A methionine on one helix of the target, the Fe(2+)-trafficking protein from Gemmatimonadota, offers a flexible, greasy side chain among charged and polar neighbors. The starting antibody Fv surrounds it with leucines and reaches out to the loops on either side. No laboratory measurement is involved here: both the structures and the changes in binding are computer predictions.

Target: MSTPFTCQRCGKSGGGRVERPPFPHELGRRIIEEICSICWEDWKRRQMLLINHFGLRMHDPAARDFLYKEVRRYLFAEGGSPTSIDPSQEGSVSWPQS

Starting Fv: VH: QVQLQESGAELVRPGASVKLSCKASGYTFTNYSMNWVKQRPGQGLEWIGNIYMGNGNTNYNQKFKDKATLTVDKSSNTAYIQLSSPTSEDSAVYYCTRLYLEEIYWGQGTTLTVSA VL: DIQLTQSPALMSASPGEKVTMTCSASSSVLLIYWYQQKPRSSPKPWIYLTDDLASGVPARFSGSGSGTSYSLTISSMEAEDAATYYCQQLDDYPRTFGGGTKLELK

Folding the sequences together gives this model.
């Protein structure tokens, strides 16, 4: 008998799952295995906030690295607290260092 | 209430530089970027670029980097697009738009006609 | 650049028909936005974040998809739904649009 799925972010059991790896990065596999669809939807909104707030260009390796660090912080509670963002303020090519 | 009011229709000769404007109201102008979009008659939408109103930083679609120059006047809450050396290919409607999360607003568009 | 390909470019539907149009990305994107445009009007925000309807959009509209394949669905066509629909990605610069799907009332 398999263990029921439990989301590592919210702690709820039996929730919907993310169907495809959202990234080719190792984090994509972790999301499929560990995160429910509701928490993944929360991340999607936060990703757009980060992109808009900091003016991220996802072809830039530094911007991708920053985003992956935020995935770890936001979904997996790894590497410190999620970046604090004022959602009323868009636009910067600078983002915080961890 | 957020409004983006664009300048009126323009008719220019080929090669005569032209500057179109987008005046924003109803929000703190310097907190957001302004995006510009081109639509040729009967055609789809092309993203030209954006400008961050707070620091003046720009991102251009490579296709338009030698055609368009984006600027801002913070004192009048107005964004501008300047088109260099217009040709008939530049005849289009030009939109300004604020593309931020679920708060997306479009101007009414400015029709530019480049006469032969 | 991330290219978005919308299919079909042109379609017709009778009142009450289910309508589905697609937006395919040349590389994986996380989220897609949809706009409705009628003649002589600016594009209107229609669907945010792949599946969140903009304010005032009828519940017969829905969005779905992930990765490289996204869709907009109308569960039951109405005359007012005749328009051109564009998808856009904001994951990367340039912030590209699809070529549009023109939906006509049959």
């Amino acid at each position: 008998m398999s263990t029921p799925f439990t989301c590592q972010r919210c702690g709820k059991s039996g929730g919907g799952r993310v169907e495809r790896p959202p990234f080719p990065h190792e984090l994509g596999r972790r999301i499929i295995e560990e995160i429910c669809s509701i928490c993944w939807e929360d991340w999607k909104r936060r990703q757009m906030l980060l992109i808009n707030h900091f003016g991220l260009r996802m072809h830039d390796p530094a911007a991708r690295d920053f985003l992956y660090k935020e995935v770890r912080r936001y979904l997996f509670a790894e590497g410190g607290s999620p970046t604090s963002i004022d959602p009323s303020q868009e636009g910067s090519v600078s983002w915080p260092q961890s | 209430q957020v409004q983006l009011q664009e300048s009126g229709a323009e008719l220019v000769r080929p090669g005569a530089s032209v500057k179109l404007s987008c005046k924003a109201s109803g929000y703190t102008f310097t907190n957001y970027s302004m995006n510009w979009v081109k639509q040729r008659p009967g055609q789809g939408l092309e993203w030209i670029g954006n400008i961050y109103m707070g620091n003046g930083n720009t991102n251009y679609n490579q296709k338009f980097k030698d055609k368009a120059t984006l600027t801002v006047d913070k004192s009048s809450n107005t964004a501008y697009i300047q088109l260099s050396s217009p040709t008939s290919e530049d005849s289009a409607v030009y939109y300004c738009t604020r593309l931020y999360l679920e708060e997306i607003y479009w101007g009414q568009g400015t029709t530019l006609t480049v006469s032969a | 650049d991330i290219q978005l390909t919308q299919s079909p470019a042109l379609m017709s539907a009778s009142p009450g028909e289910k309508v589905t149009m697609t937006c395919s990305a040349s590389s994986s994107v996380l989220l897609i936005y949809w706009y409705q445009q009628k003649p002589r009007s600016s594009p209107k925000p229609w669907i945010y974040l792949t599946d969140d309807l903009a304010s005032g959009v009828p519940a017969r509209f829905s969005g779905s998809g992930s990765g490289t394949s996204y869709s907009l669905t109308i569960s039951s066509m109405e005359a007012e739904d005749a328009a051109t629909y564009y998808c856009q990605q904001l994951d990367d610069y340039p912030r590209t649009f699809g070529g549009g799907t023109k939906l006509e009332l049959k």

Numbering runs sequentially along each chain, without an antibody numbering scheme. Binder residues carry VH or VL, and unprefixed residues belong to the target, whose helical methionine is M48. Each trial is compared with the template, the best design so far, which changes only when a variant improves on it.

## Trial 1: VH 52 and VL 30

VH Y52F + VL L30Y alters a tyrosine lying against E90 and G91 and a leucine touching W40 and Q47. The pair underperforms in silico. No reliable pose emerges, so the lost hydroxyl and the added bulk cannot be judged separately.

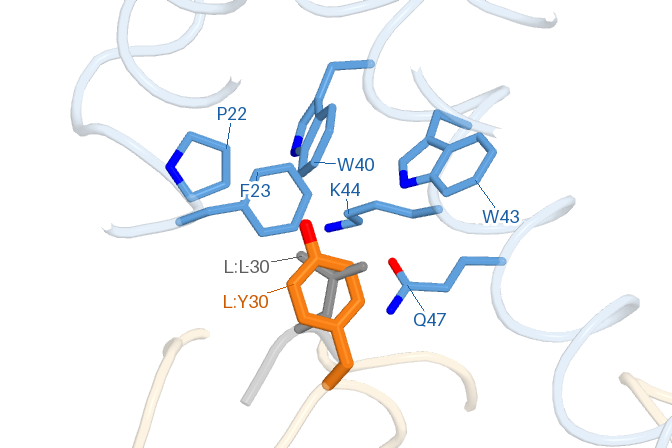
VL L30Y near target F23, W40 and Q47, with the old side chain gray, the new one orange and target residues blue. Each close-up shows one of several predicted models, with close polar atoms joined by dashes; the text follows the consensus of the predictions, so the two can differ.

## Trial 2: VH 99 and VL 31

VH L99G + VL L31F replaces one leucine that grazes N52 and E90 and another that packs against K44 and M48. Predicted affinity rises, and this becomes the template. VH G99 makes no lasting contact, while VL F31 covers K44, R45 and M48, plausibly because a broad ring suits their long carbon chains. Elsewhere, VH Y52 gains a hydrogen bond to the N52 backbone and VL D51 no longer sits near the like-charged E41, so the credit cannot be assigned.

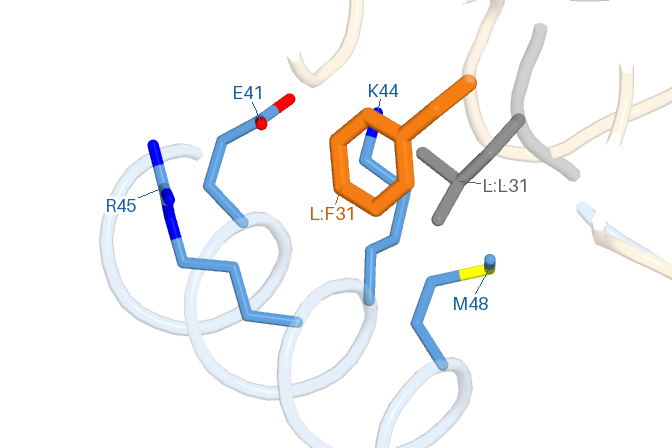
VL L31F beside target K44, R45 and M48.

## Trial 3: VH 31

VH N31L changes an asparagine that now only brushes S88 and E90. Predicted affinity holds level, and the template stays. The leucine rests on S88, but a small polar residue probably offers it little to bury.

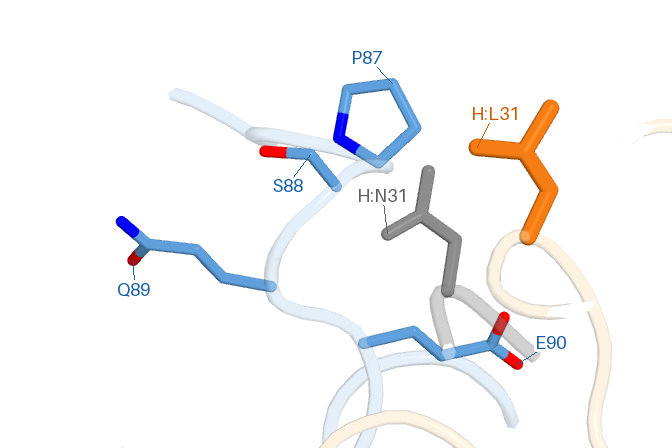
VH N31L beside target S88, Q89 and E90.

## Trial 4: VH 32

VH Y32H replaces a tyrosine in marginal contact with E90. The mutation is computed to be favorable and is carried forward. The histidine has no steady partner, although the VH T58 backbone gains a hydrogen bond to R57. Any benefit appears indirect.

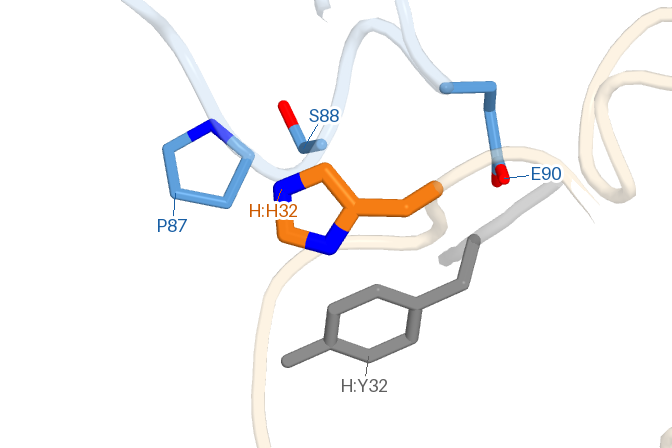
VH Y32H near target P87, S88 and E90.

## Trial 5: VH 100

VH Y100H changes the CDR-H3 ring that packs against target L49 and N52. This is expected to hurt. Histidine keeps N52 and hydrogen-bonds to E90 but leaves L49, suggesting that the polar contact does not repay the lost hydrophobic cover.

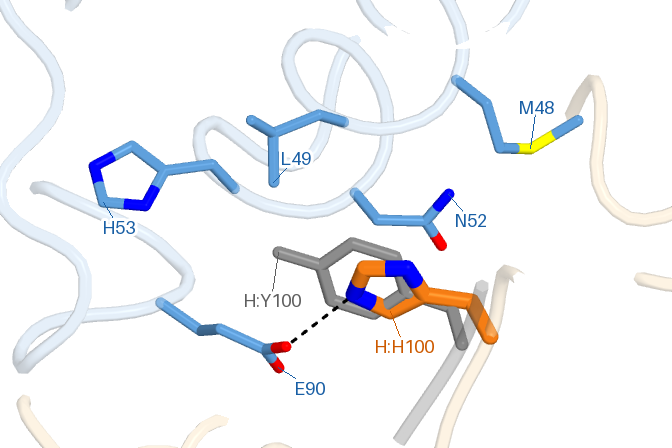
VH Y100H among target L49, N52 and E90.

## Trial 6: VH 100 and VL 33

VH Y100A + VL Y33D removes that same ring along with a tyrosine at the edge of M48. Predicted affinity falls sharply, with no dependable pose. Alanine could leave a gap, and aspartate could put a charge beside a hydrophobic patch.

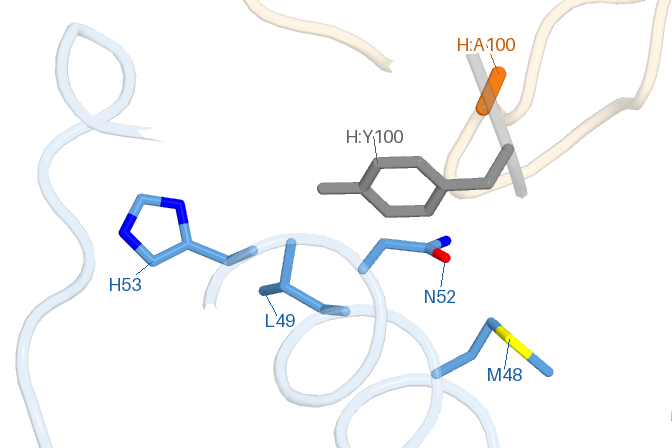
VH Y100A near target M48, L49 and N52.

## Trial 7: The same tyrosines

VH Y100F + VL Y33L again changes the ring on target L49 and N52 and the one skirting M48. The variant underperforms badly in silico. The pose shifts: VH F100 packs against M48 and N52, VL L33 hardly reaches M48, and VH L101 loses it. Perhaps VL Y33 supports the neighboring loops more than it binds the target.

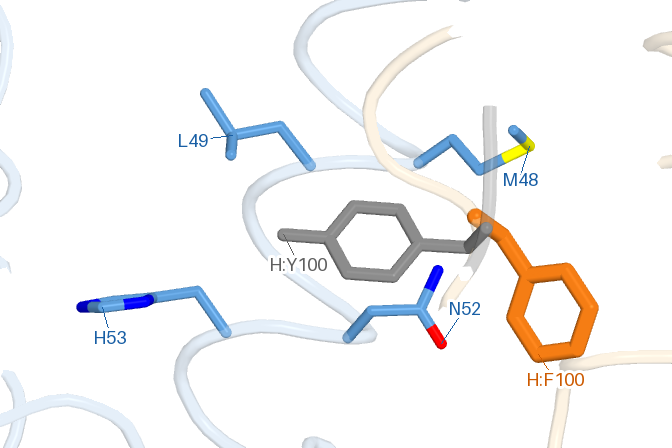
VH Y100F near target M48, L49 and N52.

## Trial 8: VH 59, 100, 101 and VL 31

VH N59I + VH Y100V + VH L101Y + VL F31L alters a hydrogen-bond partner of R57 and the side chains covering K44, R45, M48, L49 and N52. The set is computed to be strongly unfavorable. No trustworthy pose remains, possibly because so much of the helix-facing surface is reshaped at once.

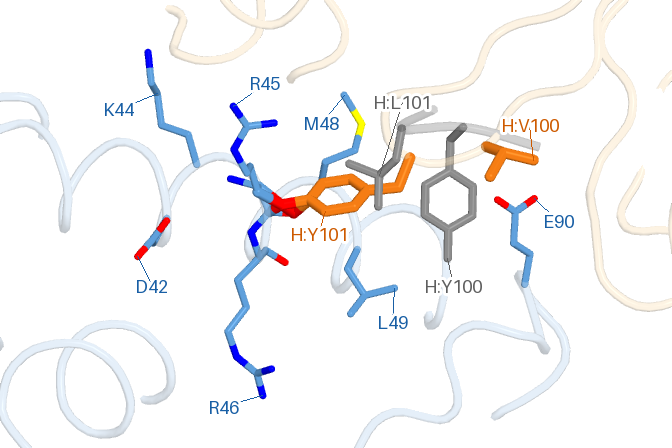
VH L101Y + VH Y100V near target R45, M48 and L49.

## Trial 9: VH 101 and VL 92

VH L101S + VL D92E changes a leucine on M48 and an aspartate that hydrogen-bonds to the M58 backbone. Predicted affinity drops steeply, and the pose is uncertain. Serine offers little hydrophobic surface, and glutamate may overshoot the backbone despite keeping the charge.

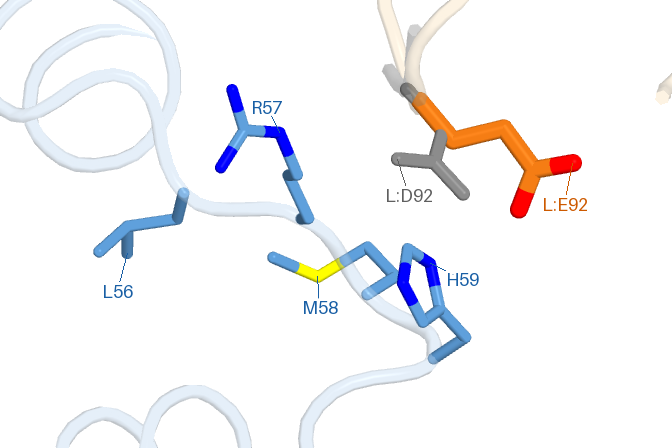
VL D92E laid onto the template's pose, near target R57, M58 and H59.

## Trial 10: VL 31 and 95

VL F31S + VL R95K replaces the ring across K44, R45 and M48 and an arginine hydrogen-bonded to target N52. The combination is expected to hurt. Lysine preserves the hydrogen bond while serine finds no stable contact, making the missing ring the likelier cause.

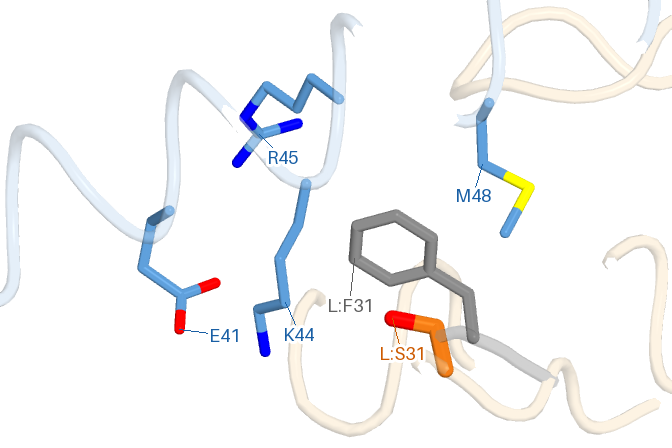
VL F31S beside target K44, R45 and M48.

## Trial 11: VH 100 and VL 49

VH Y100F + VL L49I changes the tyrosine on target L49 and N52 and a leucine just reaching R45. The variant ties with the template in silico and is not kept. Isoleucine stays peripheral, and phenylalanine covers target M48, L49 and N52. The hydroxyl thus seems dispensable here, which points toward VL Y33L as the trouble in trial 7.

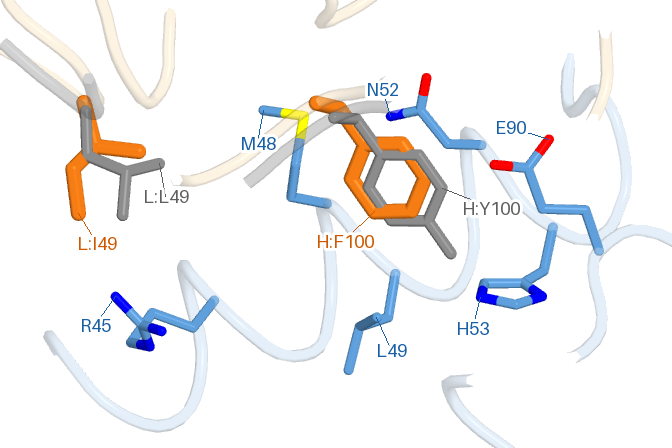
VH Y100F + VL L49I near target R45, M48, L49 and N52.

## Trial 12: VH 52, 53, 101 and VL 31

In VH Y52L + VH M53Y + VH L101W + VL F31N, the old tyrosine hydrogen-bonds to the N52 and G55 backbones, and the methionine has no regular partner. The leucine and phenylalanine both touch M48. Predicted affinity falls a long way, without a credible pose. Crowding by tryptophan and lost packing at VL 31 are among the possible causes.

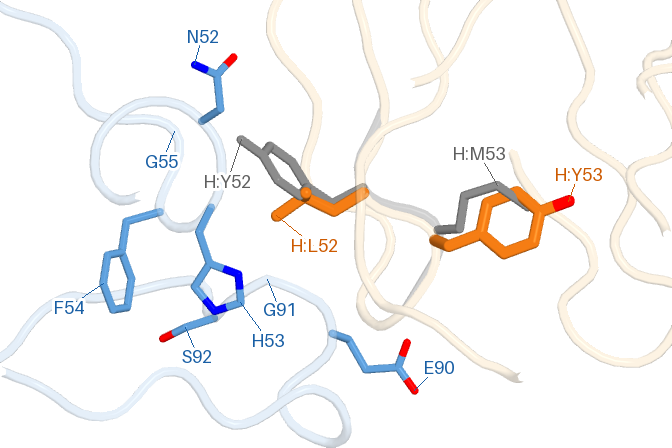
VH Y52L + VH M53Y laid onto the template's pose, near target N52, G55 and G91.

## Trial 13: VL 30, 33, 52 and 92

VL L30P + VL Y33W + VL D52N + VL D92F changes a leucine on K44, Q47 and M48, the tyrosine bordering M48, and aspartates paired with R45 and the M58 backbone. The result is computed to be highly unfavorable. No pose is well defined. Losing both carboxylates may contribute, as may proline's constraint on CDR-L1.

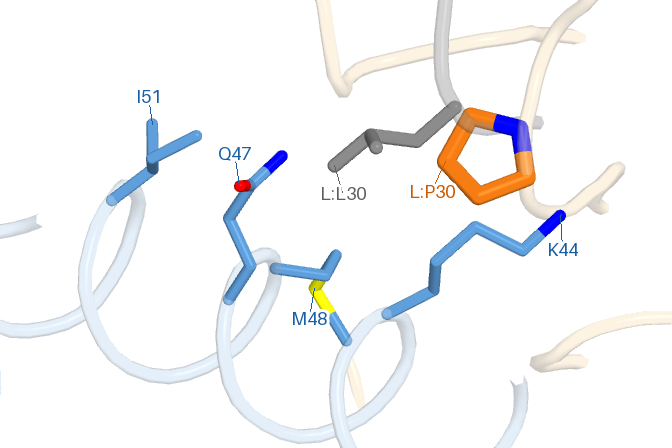
VL L30P near target K44, Q47 and M48.

## Trial 14: VH 31, 52 and VL 30, 91

VH N31K + VH Y52N + VL L30D + VL D91F replaces an asparagine grazing P87, E90 and G91, the tyrosine bonded to the N52 and G55 backbones, the leucine on K44, Q47 and M48, and an aspartate near M48, I51 and M58. The variant outperforms the template in silico and takes its place.

In a shifted pose, VH K31 rests on S88 and VH N52 hydrogen-bonds to the E90 backbone. VL D30 touches F23 and hydrogen-bonds to Q47, VL F91 packs against M58, and VL F31 trades R45 and M48 for W40. Exchanging a charge for a ring among hydrophobic residues makes chemical sense, but no mutation is isolated.

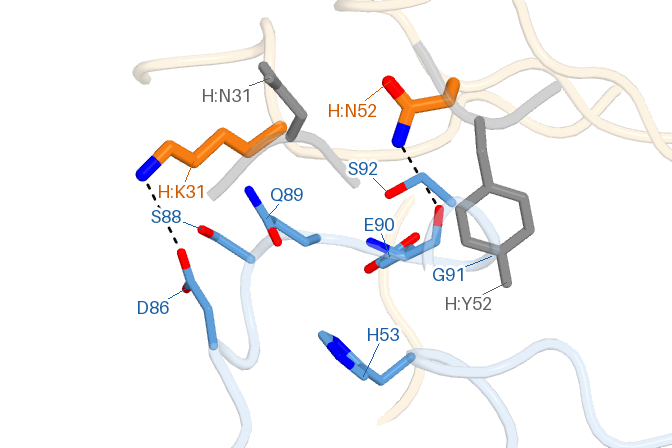
VH Y52N + VH N31K near target S88, E90 and G91.

## Trial 15: VL 95

VL R95A removes the arginine that hydrogen-bonds to target N52. This is expected to hurt severely. Alanine makes no steady contact, and packing also disappears between VL Y33 and M48 and between VL Y93 and L56. Since lysine kept the bond in trial 10, a long hydrogen-bond donor is probably what matters.

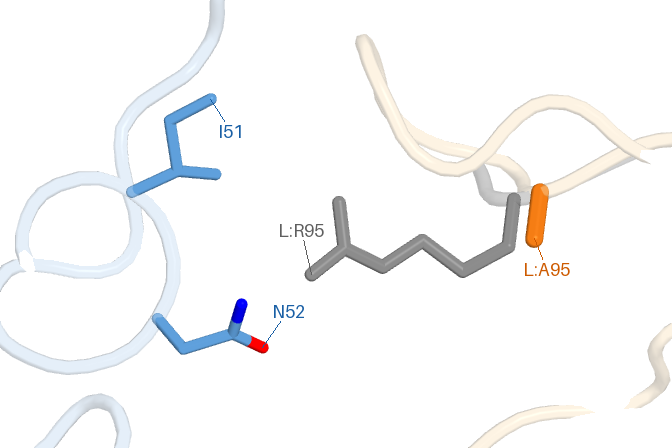
VL R95A near target I51 and N52.

## Trial 16: VL 48

VL Y48E changes a framework tyrosine that scarcely meets R45. Predicted affinity rises, and the mutation joins the template. The glutamate has no persistent target contact. Longer-range attraction to K44 and R45 is conceivable, but the contacts do not explain the gain.

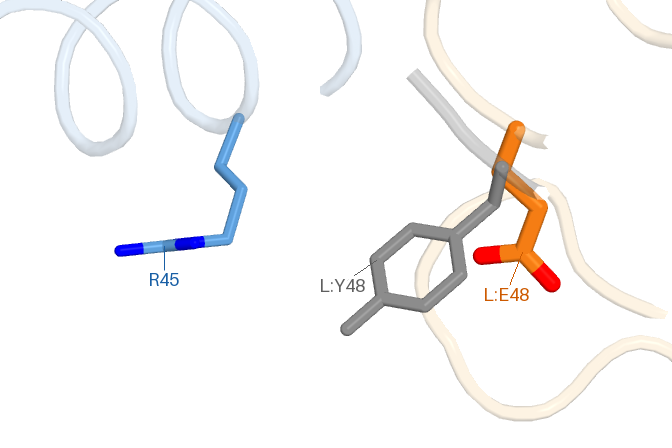
VL Y48E near target R45.

## Trial 17: VH 100 and VL 30, 33, 90

VH Y100G + VL D30Y + VL Y33H + VL L90E replaces the ring now spanning M48, L49, N52 and E90, the aspartate bonded to Q47, and a tyrosine and leucine flanking M48. The variant underperforms by a wide margin in silico and has no reliable pose. Stripping cover from M48 while adding a charge beside it is a plausible cause.

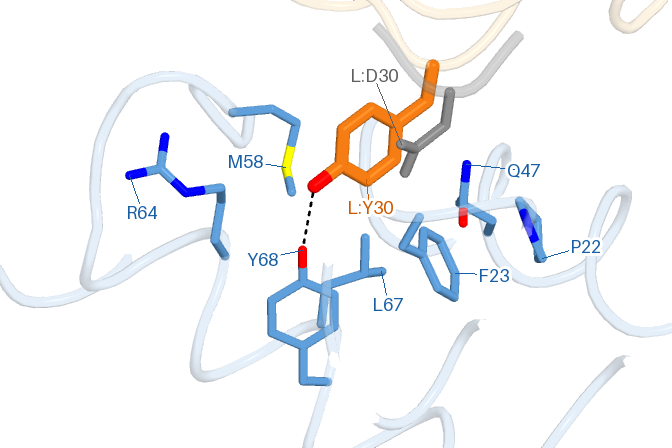
VL D30Y near target P22, F23 and Q47.

## What the target wants

The best design comes from trial 16, and its predicted binding is far better than at the start, with a confidently modelled interface. It carries VH N31K + VH Y32H + VH Y52N + VH L99G and VL L30D + VL L31F + VL Y48E + VL D91F.

Final Fv: VH: QVQLQESGAELVRPGASVKLSCKASGYTFTKHSMNWVKQRPGQGLEWIGNINMGNGNTNYNQKFKDKATLTVDKSSNTAYIQLSSPTSEDSAVYYCTRGYLEEIYWGQGTTLTVSA VL: DIQLTQSPALMSASPGEKVTMTCSASSSVDFIYWYQQKPRSSPKPWIELTDDLASGVPARFSGSGSGTSYSLTISSMEAEDAATYYCQQLFDYPRTFGGGTKLELK

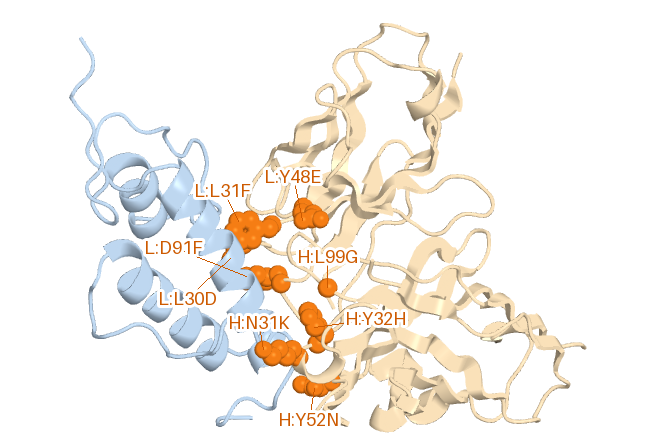
The final complex, with the target pale blue, the binder pale orange and side chains that differ from the start as orange spheres.

The predictions favor hydrophobic cover over M48 and L49, supplied by an aromatic ring at VH 100 with leucines at VH 101 and VL 90. Further rings at VL 31 and VL 91 meet W40 and K44, and M58, respectively. They also favor a long donor at VL 95 for target N52, the position with the clearest single-mutation evidence.

Around this center, the modelled interface is polar. VH E102 pairs with R45, and VL D51 and VL D52 pair with K44, though both lie near E41. VL D92 hydrogen-bonds to M58 and H59, VH N59 to R57, and VH 31, 33 and 52 to the backbone from E90 to S92.

The predictions argue against shortening VL R95 to alanine or putting histidine at VH 100. Less directly, since these mutations come in groups, they discourage replacing VL Y33 and putting small or charged side chains in place of the hydrophobic ones around M48.